# Redesigning a nanobody against a bacterial nucleotidyltransferase domain protein

The target was a bacterial polymerase beta nucleotidyltransferase domain-containing protein.

Target sequence: MSCFPDLQGMDAVARSLGLRLVVLYGSHAHRSPPPGPGSDVDLALLGCPPEGLLQAQDRLAPLFPGHELDLIRLEAADPLLRYEVLSRGLCLWGDPDLFCEYRAYAFRDYVDSADLRRLEQTLHRRRLAWLEEQLHDS

Starting nanobody, numbered sequentially along the chain: EVQLVESGGGLVQPGGSLRLSCAASDYTFWRLLFGWYRQAPGKGREFVAAIFGDHFVMYADSVKGRFTISRDNSKNTVYLQMNSLRAEDTAVYYCAAKYNLSKDKEYWGQGTQVTVSS

The two are predicted to dock like this:
């Protein structure tokens, strides 16, 4: 039998759900502090539609006995969360090439989003400073 | 291509302790799922412990509470700390790795002998 008996059914479950990636992240993944007993197992899914999450929960939870399972959809995660999950997470199931490609995309998306947010904050501060100057000098 | 090298086996008295090490090739270590297996004379290979990521661990019932699997990412090494050793723990211990659960390819070390004898 497989050398990982508690997760023996992962391939069949992921395929039946139409998933493309299953990524372990959070306290059980890299660079996390050790989890306490009974801590959540955090999984991020690619290829799960929003209406499929309950079925995914029901089908995946038995593979992680003794843990509470917490699922997110990568498609719906904000750029920071998606980048953190893909840069620090462990691809448990799916095409490794897809995982690497999606991680590269997530990094670019996060960088582009952060630059826009910083620019908007800078322009707002400059407008406020200009308005204060007009009131003071005029 | 993953290369795994076990070390730390030896002869020990019942109740004693040993720590096994499994050194892995550098650039793939952080992506790998690791496990320890053992094979006693005349028996099939059996699961001992596994570690996914940094902290998700699993143990065979026969070793729970006595064995601890861990990893050190700075040394690209997985450990199996074996305490309260018994005669039935005598076996060749193998380190194994996989990239993820969808791939067929498994990588195995050559094994290290652990002998528990009075």
């Amino acid at each position: 039998m497989s050398c990982f008996p508690d997760l023996q059914g992962m391939d069949a479950v992921a395929r039946s759900l139409g998933l493309r990636l299953v990524v372990l992240y959070g306290s059980h993944a890299h660079r996390s502090p050790p989890p306490g007993p009974g801590s959540d197992v955090d999984l991020a899914l690619l290829g799960c539609p929003p209406e499929g999450l309950l079925q995914a929960q029901d089908r995946l939870a038995p593979l992680f006995p003794g843990h509470e399972l917490d699922l997110i959809r990568l498609e719906a995660a904000d750029p920071l969360l998606r980048y953190e999950v893909l840069s620090r997470g462990l691809c448990l199931w799916g095409d490794p090439d897809l995982f690497c490609e999606y991680r590269a995309y997530a990094f670019r998306d996060y960088v582009d989003s952060a630059d826009l947010r910083r620019l908007e904050q800078t322009l707002h501060r400059r407008r406020l400073a200009w308005l204060e100057e007009q009131l003071h000098d005029s | 291509e993953v290369q795994l090298v076990e070390s730390g086996g030896g002869l020990v008295q019942p109740g004693g302790s040993l720590r096994l090490s499994c050194a892995a090739s550098d650039y793939t270590f952080w992506r790998l799922l690791f496990g320890w297996y053992r094979q006693a004379p005349g028996k099939g290979r059996e699961f001992v412990a596994a570690i996914f990521g940094d902290h998700f661990v699993m143990y065979a019932d026969s070793v729970k509470g006595r064995f601890t699997i861990s990893r050190d990412n700075s040394k690209n090494t997985v450990y199996l700390q074996m305490n309260s050793l018994r005669a039935e723990d005598t076996a060749v211990y193998y380190c194994a790795a996989k990239y993820n659960l969808s791939k067929d390819k498994e990588y195995w070390g050559q094994g290290t002998q652990v002998t528990v004898s009075s």

All structures and binding effects described here were computed rather than measured.

## Step 1: M58Y, N100L and E106R

The changes M58Y, N100L and E106R made the predicted hold on the target far looser. The nanobody's N100 had rested against target L92 and W93 and hydrogen-bonded to the G94 backbone, a bond leucine's side chain cannot make. That loss may have mattered, but the variant could not be placed reliably.

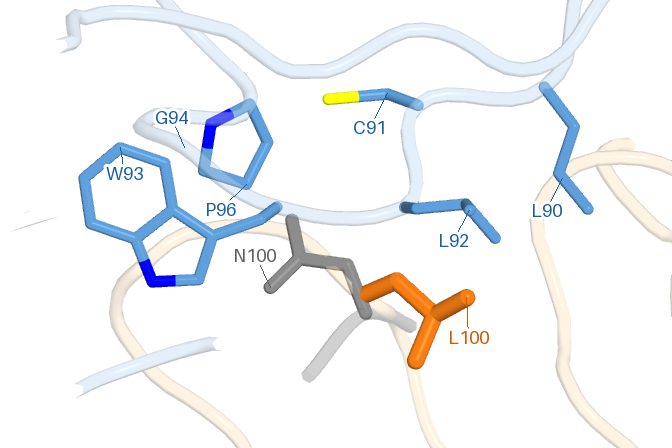
N100L overlaid on the earlier pose, with the old side chain gray, the new one orange and target residues, including L92, W93 and G94, blue. Only one of the repeated predictions is pictured each time, with dashes for its possible hydrogen bonds; the text follows the consensus of the predictions, so the two can differ.

## Step 2: G53S, F56L and K98T

Relative to the starting design, G53S, F56L and K98T weakened the predicted association. S53 added a hydrogen bond to the target's H28 backbone, L56 traded target H28 for L24, and T98 still met target F4. Nearby, the nanobody's D54 lost contacts with target A29, H30 and R31, though no single cause stood out.

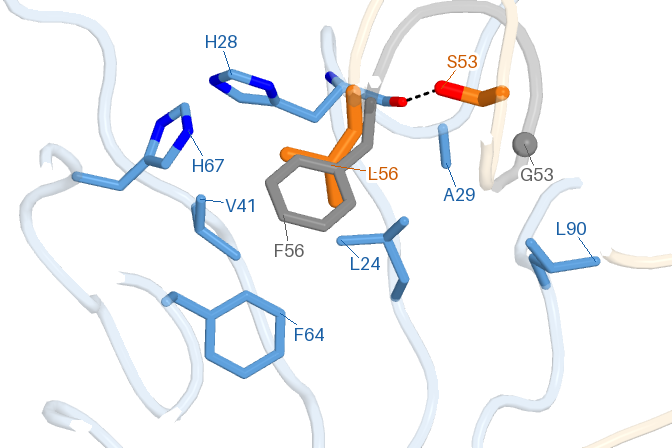
F56L and G53S among target L24, H28, A29, F64 and H67.

## Step 3: F34M, F52Y and K103I

The variant with F34M, F52Y and K103I was predicted to bind more strongly than the start, and became the best design so far. Y52 kept an aromatic ring against the target's hydrophobic F4, L7 and L92, I103 offered target P96 a nonpolar neighbour, and M34 remained marginal.

The pose also shifted, bringing nanobody H55 onto target L24 and nanobody W108 onto target C3. The nanobody's D54 lost the same contacts as in step 2, suggesting they were dispensable.

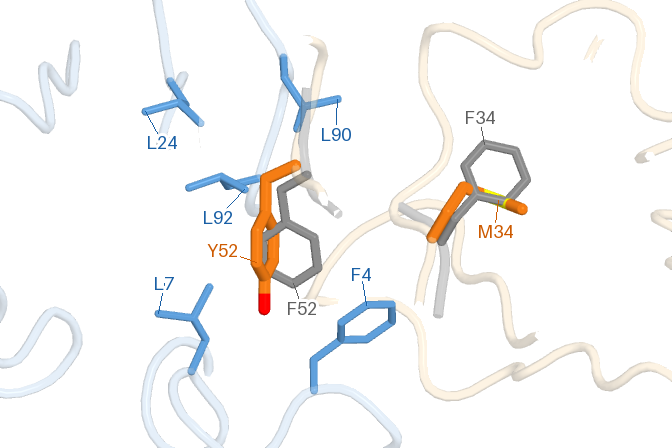
F52Y and F34M with target F4, L7 and L92.

## Step 4: D54F, I103V and E106D

With D54F, I103V and E106D, predicted binding went down. F54 gained contacts with target H28, H30 and R31, and V103 stayed on target P96. However, D106 lost glutamate's contact with target S2 and its hydrogen bond to the C3 backbone, perhaps because aspartate is a carbon shorter.

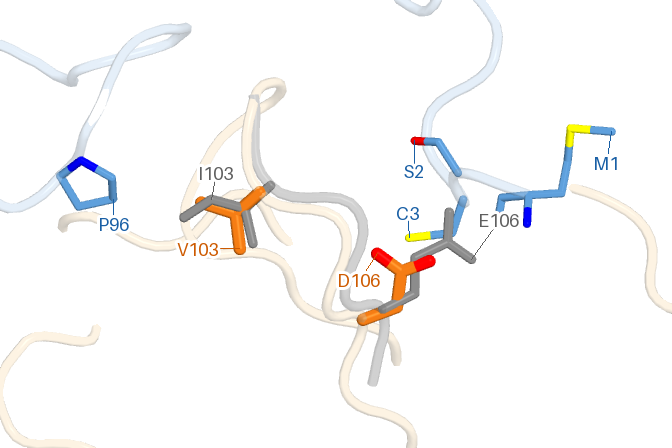
E106D and I103V with target S2, C3 and P96.

## Step 5: Y52P, H55G and A96I

Y52P, H55G and A96I were expected to weaken binding greatly, and no trustworthy pose emerged. Proline removed the ring that had covered target F4, L7 and L92, while glycine removed the side chain touching target L24. Isoleucine may also have crowded target C3, where alanine had fitted.

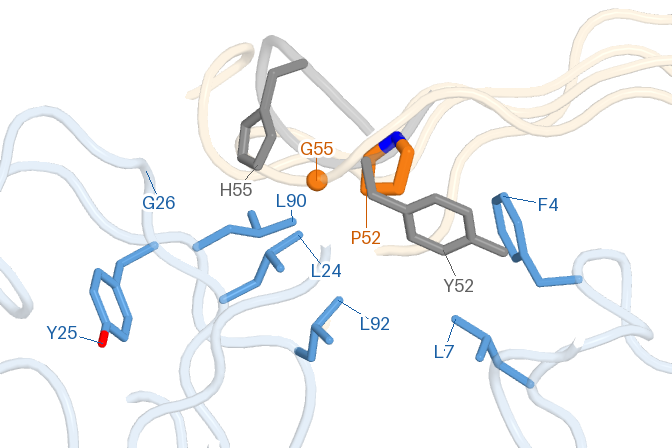
Y52P and H55G overlaid on the earlier pose, near target F4, L7, L24 and L92.

## Step 6: W30Q, Y52N and E106V

W30Q, Y52N and E106V were highly unfavorable for predicted binding, leaving the nanobody's position uncertain. W30 had only grazed target R103. Likelier causes were a small polar asparagine facing target F4, L7 and L92, and a valine side chain unable to hydrogen-bond to target C3.

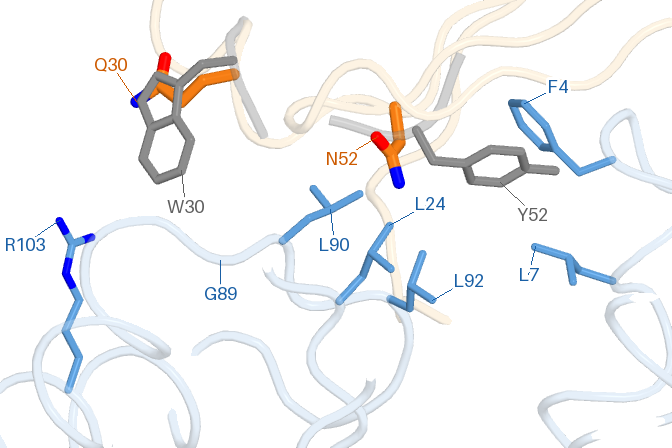
Y52N and W30Q overlaid on the earlier pose, near target F4, L7, L92 and R103.

## Step 7: R31M, A50L and G53F

Next came R31M, A50L and G53F, and the modelled grip became much looser. A50 had sat against target F4, while G53 and R31 had brushed target L90. Bulky replacements at 50 and 53 may have lacked room, although there was no dependable structure to confirm it.

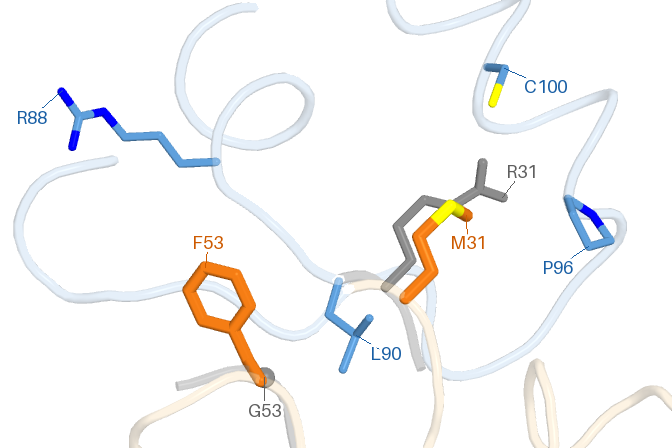
R31M and G53F with target R88, L90 and C100.

## Step 8: F56L, K98E and L101N

Compared with the best design so far, F56L, K98E and L101N sharply weakened the computed association, and no clear binding arrangement remained. L101 had nestled against target L7, M10 and L92, a greasy patch that probably suits asparagine poorly. K98E also reversed a charge beside target F4.

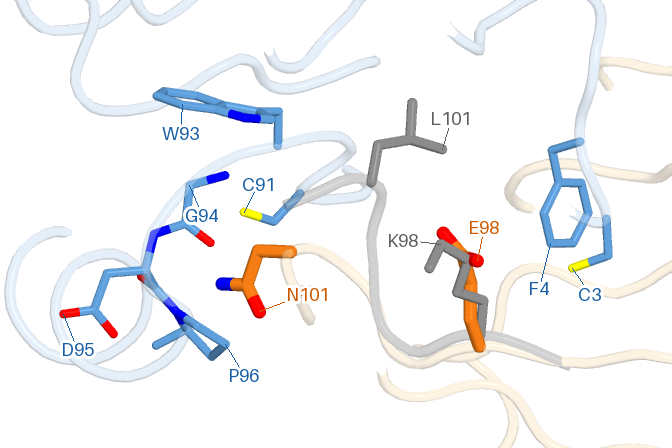
L101N and K98E overlaid on the earlier pose, near target F4, C91 and W93.

## Step 9: L33W, Y52F and K98M

Predicted binding of the L33W, Y52F and K98M variant was far weaker than that of the best design so far. W33 occupied target F4, L7 and L92, F52 moved to target L90, C91 and L92, and M98 only skimmed target F4. Phenylalanine at 52 had reached F4 and L7 in the starting design, so the large tryptophan plausibly displaced it.

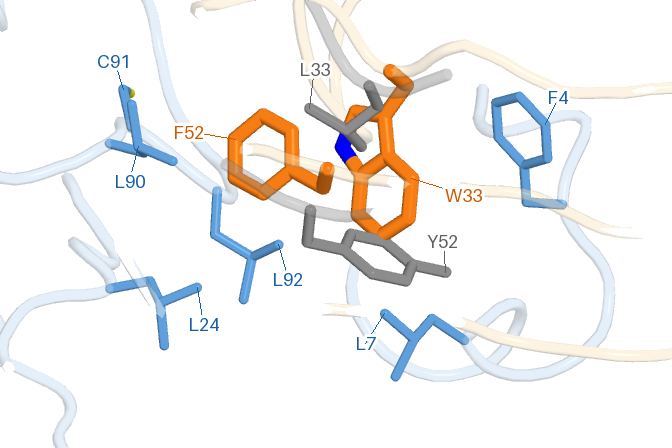
Y52F and L33W with target F4, L7, L90 and L92.

## Step 10: Y52M, Y99R and N100G

With Y52M, Y99R and N100G, computed binding fell. M52 preserved the contacts with target F4, L7 and L92, and position 99 stayed peripheral. G100 gave up asparagine's packing against target L92 and its hydrogen bond to G94, a possible cause of the decline despite new bonds from nanobody D54 and H55.

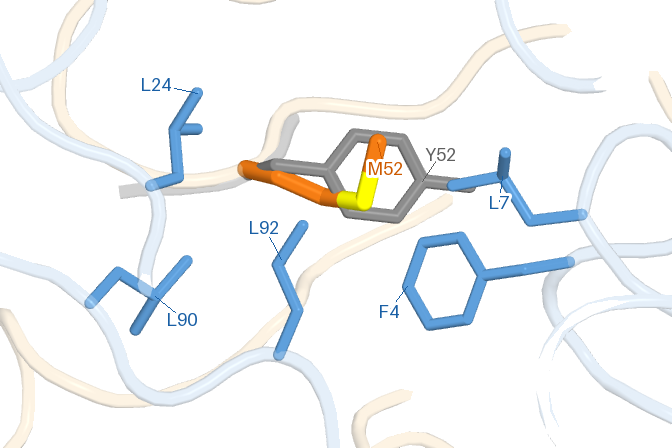
Y52M beside target F4, L7 and L92.

## Step 11: L33Q, N100Y and S102P

The prediction for L33Q, N100Y and S102P was much weaker binding, without a credible pose. Glutamine put a polar group where leucine had met target F4 and L90. N100 and S102 had both hydrogen-bonded to the target's G94 backbone, an arrangement that bulky tyrosine and rigid proline would probably disrupt.

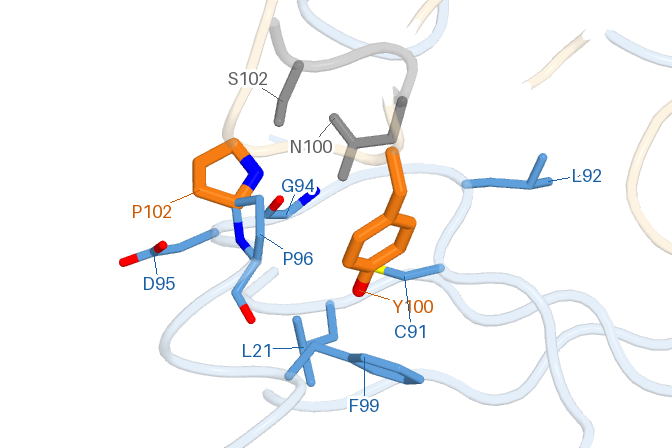
N100Y and S102P overlaid on the earlier pose, near target L92, G94 and P96.

## Step 12: F29W, W30S and F56L

F29W, W30S and F56L were favorable for predicted binding, and all were carried forward in the new best design so far. Neither W29 nor S30 made steady contact with the target. L56 kept phenylalanine's target partners, L24, V41, F64 and H67, while nanobody M58 gained contact with target L7.

Leucine seemed to suit this largely hydrophobic patch, but the contacts did not clearly explain the gain. F56L had also appeared in the unsuccessful steps 2 and 8, and was never tried alone.

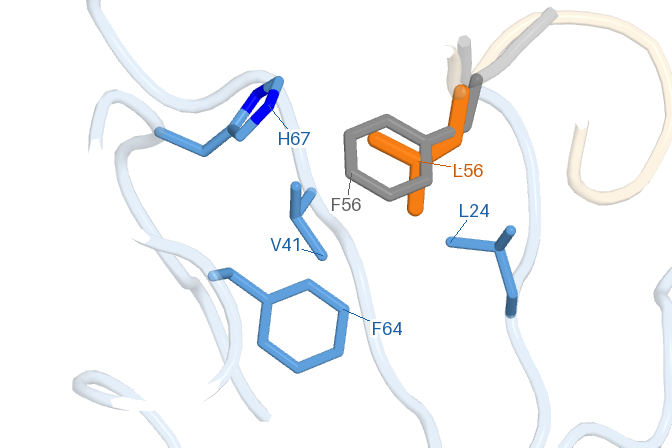
F56L among target L24, V41, F64 and H67.

## Step 13: Y52K, A96T and E106Y

The effect of Y52K, A96T and E106Y was a far looser predicted hold, with no settled placement. Lysine brought a charge to the position facing target F4, L7 and L92, where burial would probably be costly. The other changes both altered contacts with target C3, including glutamate's hydrogen bond.

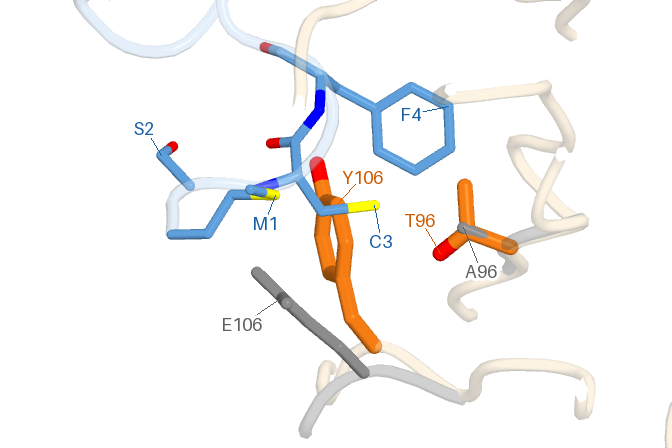
E106Y and A96T overlaid on the earlier pose, near target S2, C3 and F4.

## Step 14: L56W, A97T and E106I

Against the best design so far, L56W, A97T and E106I greatly weakened the modelled association and left the pose in doubt. Tryptophan may have been too large for the patch around target V41 and F64, and isoleucine lacked glutamate's polar group for bonding to target C3. A97 had hardly touched the target.

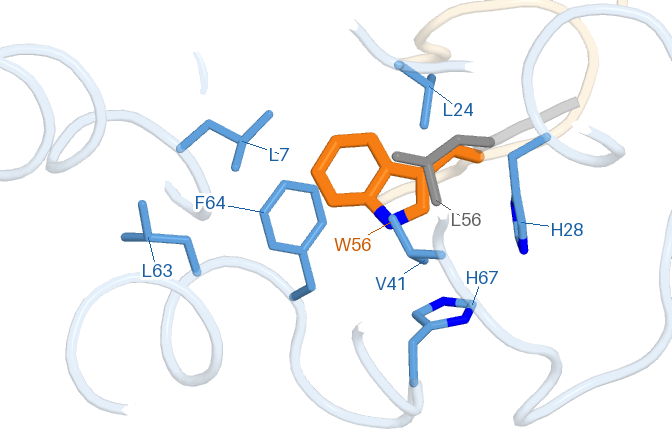
L56W among target L24, V41, F64 and H67.

## Step 15: L33F, G35Q and S102D

The L33F, G35Q and S102D variant was predicted to bind far more weakly, and its geometry was unreliable. Larger residues at 33 and 35 could have crowded target F4. Aspartate also introduced a charge where serine had lain against target W93 and bonded to the G94 backbone.

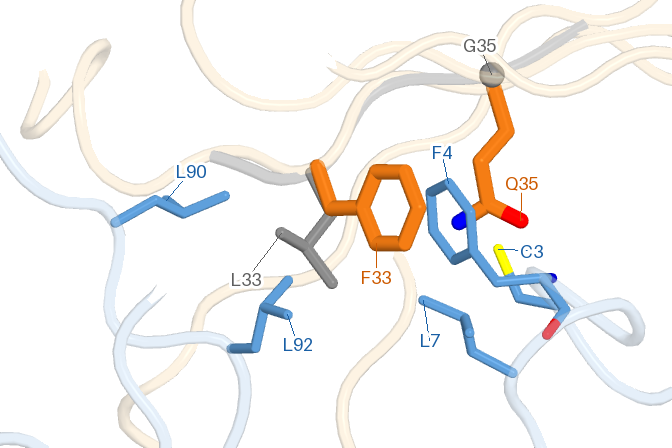
L33F and G35Q overlaid on the earlier pose, near target F4, L90 and L92.

## Step 16: H55G, M58L and S102G

With H55G, M58L and S102G, expected binding dropped steeply, and no convincing complex formed. The glycines stripped away side chains that had met target L24, W93 and G94, and may have made both nanobody loops floppier. Branched leucine may also have fitted target D6 and L7 less well than methionine.

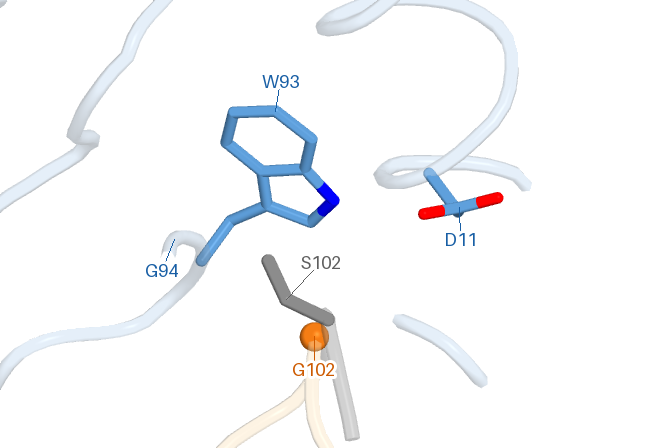
S102G near target D11, W93 and G94.

## Step 17: G35M, G53L and E106Y

G35M, G53L and E106Y were predicted to weaken binding severely. The glycines had lain close to target F4 and L90, possibly with little room for side chains, and tyrosine replaced the glutamate bonded to target C3. Without a reliable pose, these explanations remained tentative.

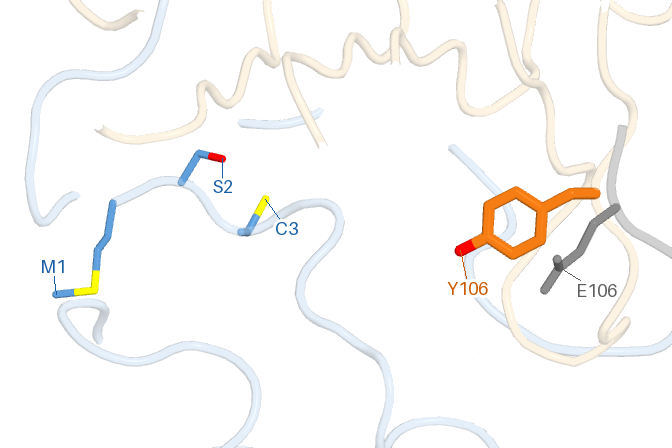
E106Y beside target M1, S2 and C3.

## Step 18: L33M, M34L and N100T

L33M, M34L and N100T were strongly unfavorable for computed binding. M33 touched target L92 instead of F4 and L90, while L34 remained marginal. T100 kept the hydrogen bond to target G94 and reached P96, but lost the bond to C91 and the packing against L92 and W93. Similar chemistry apparently could not substitute for shape.

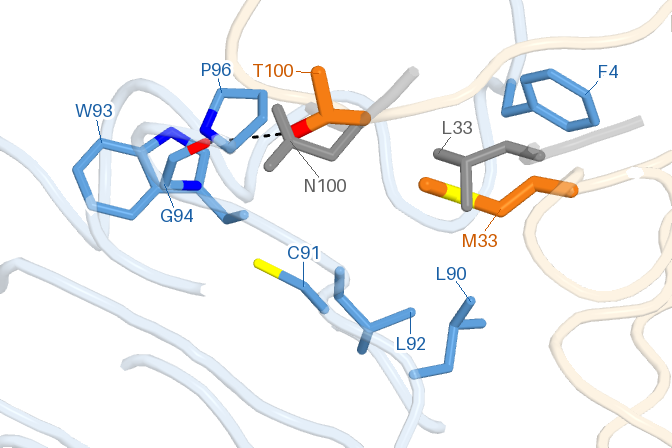
N100T and L33M with target F4, L90, C91, L92 and G94.

## The resulting design

The best design overall came from step 12 and carried F29W, W30S, F34M, F52Y, F56L and K103I. Its predicted binding was far better than that of the start, with moderate confidence in the modelled interface.

Final sequence: EVQLVESGGGLVQPGGSLRLSCAASDYTWSRLLMGWYRQAPGKGREFVAAIYGDHLVMYADSVKGRFTISRDNSKNTVYLQMNSLRAEDTAVYYCAAKYNLSIDKEYWGQGTQVTVSS

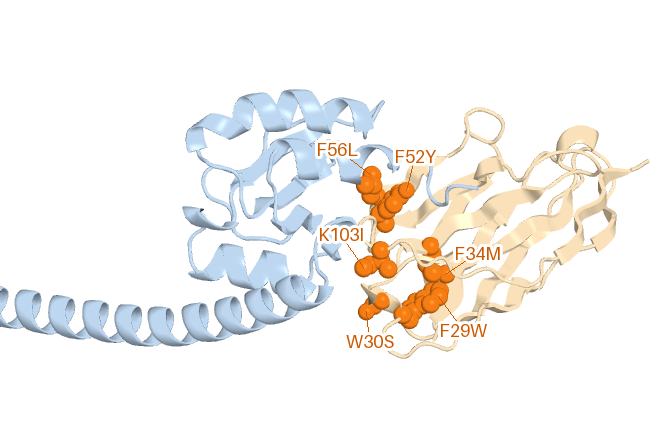
The final complex, with the target pale blue, the nanobody pale orange and side chains that differ from the start as orange spheres.

## What this target wants from a binder

The predictions favored hydrophobic cover for target F4, L7, M10, L90 and L92, supplied by nanobody L33, A50, Y52 and L101, with K98 also lying against F4. Leucine or phenylalanine at nanobody position 56 covered the patch of target L24, V41, F64 and H67, and isoleucine at 103 met target P96.

They also favored hydrogen bonds to the target's backbone. Nanobody N100 and S102 bonded to target G94, N100 also reached target C91, and the backbone of L101 paired with target L92. At the target's N-terminus, nanobody E106 and Y37 held C3 and F4, respectively.

Because changes always came in groups, the warnings are inferences. The predictions favored keeping leucine at nanobody position 33, small residues at 35, 50, 53 and 96, and the original residues at 100, 101, 102 and 106. They argued against proline, asparagine or lysine at 52 and tryptophan at 56, and against trading these central contacts for new ones around target H28 to S32.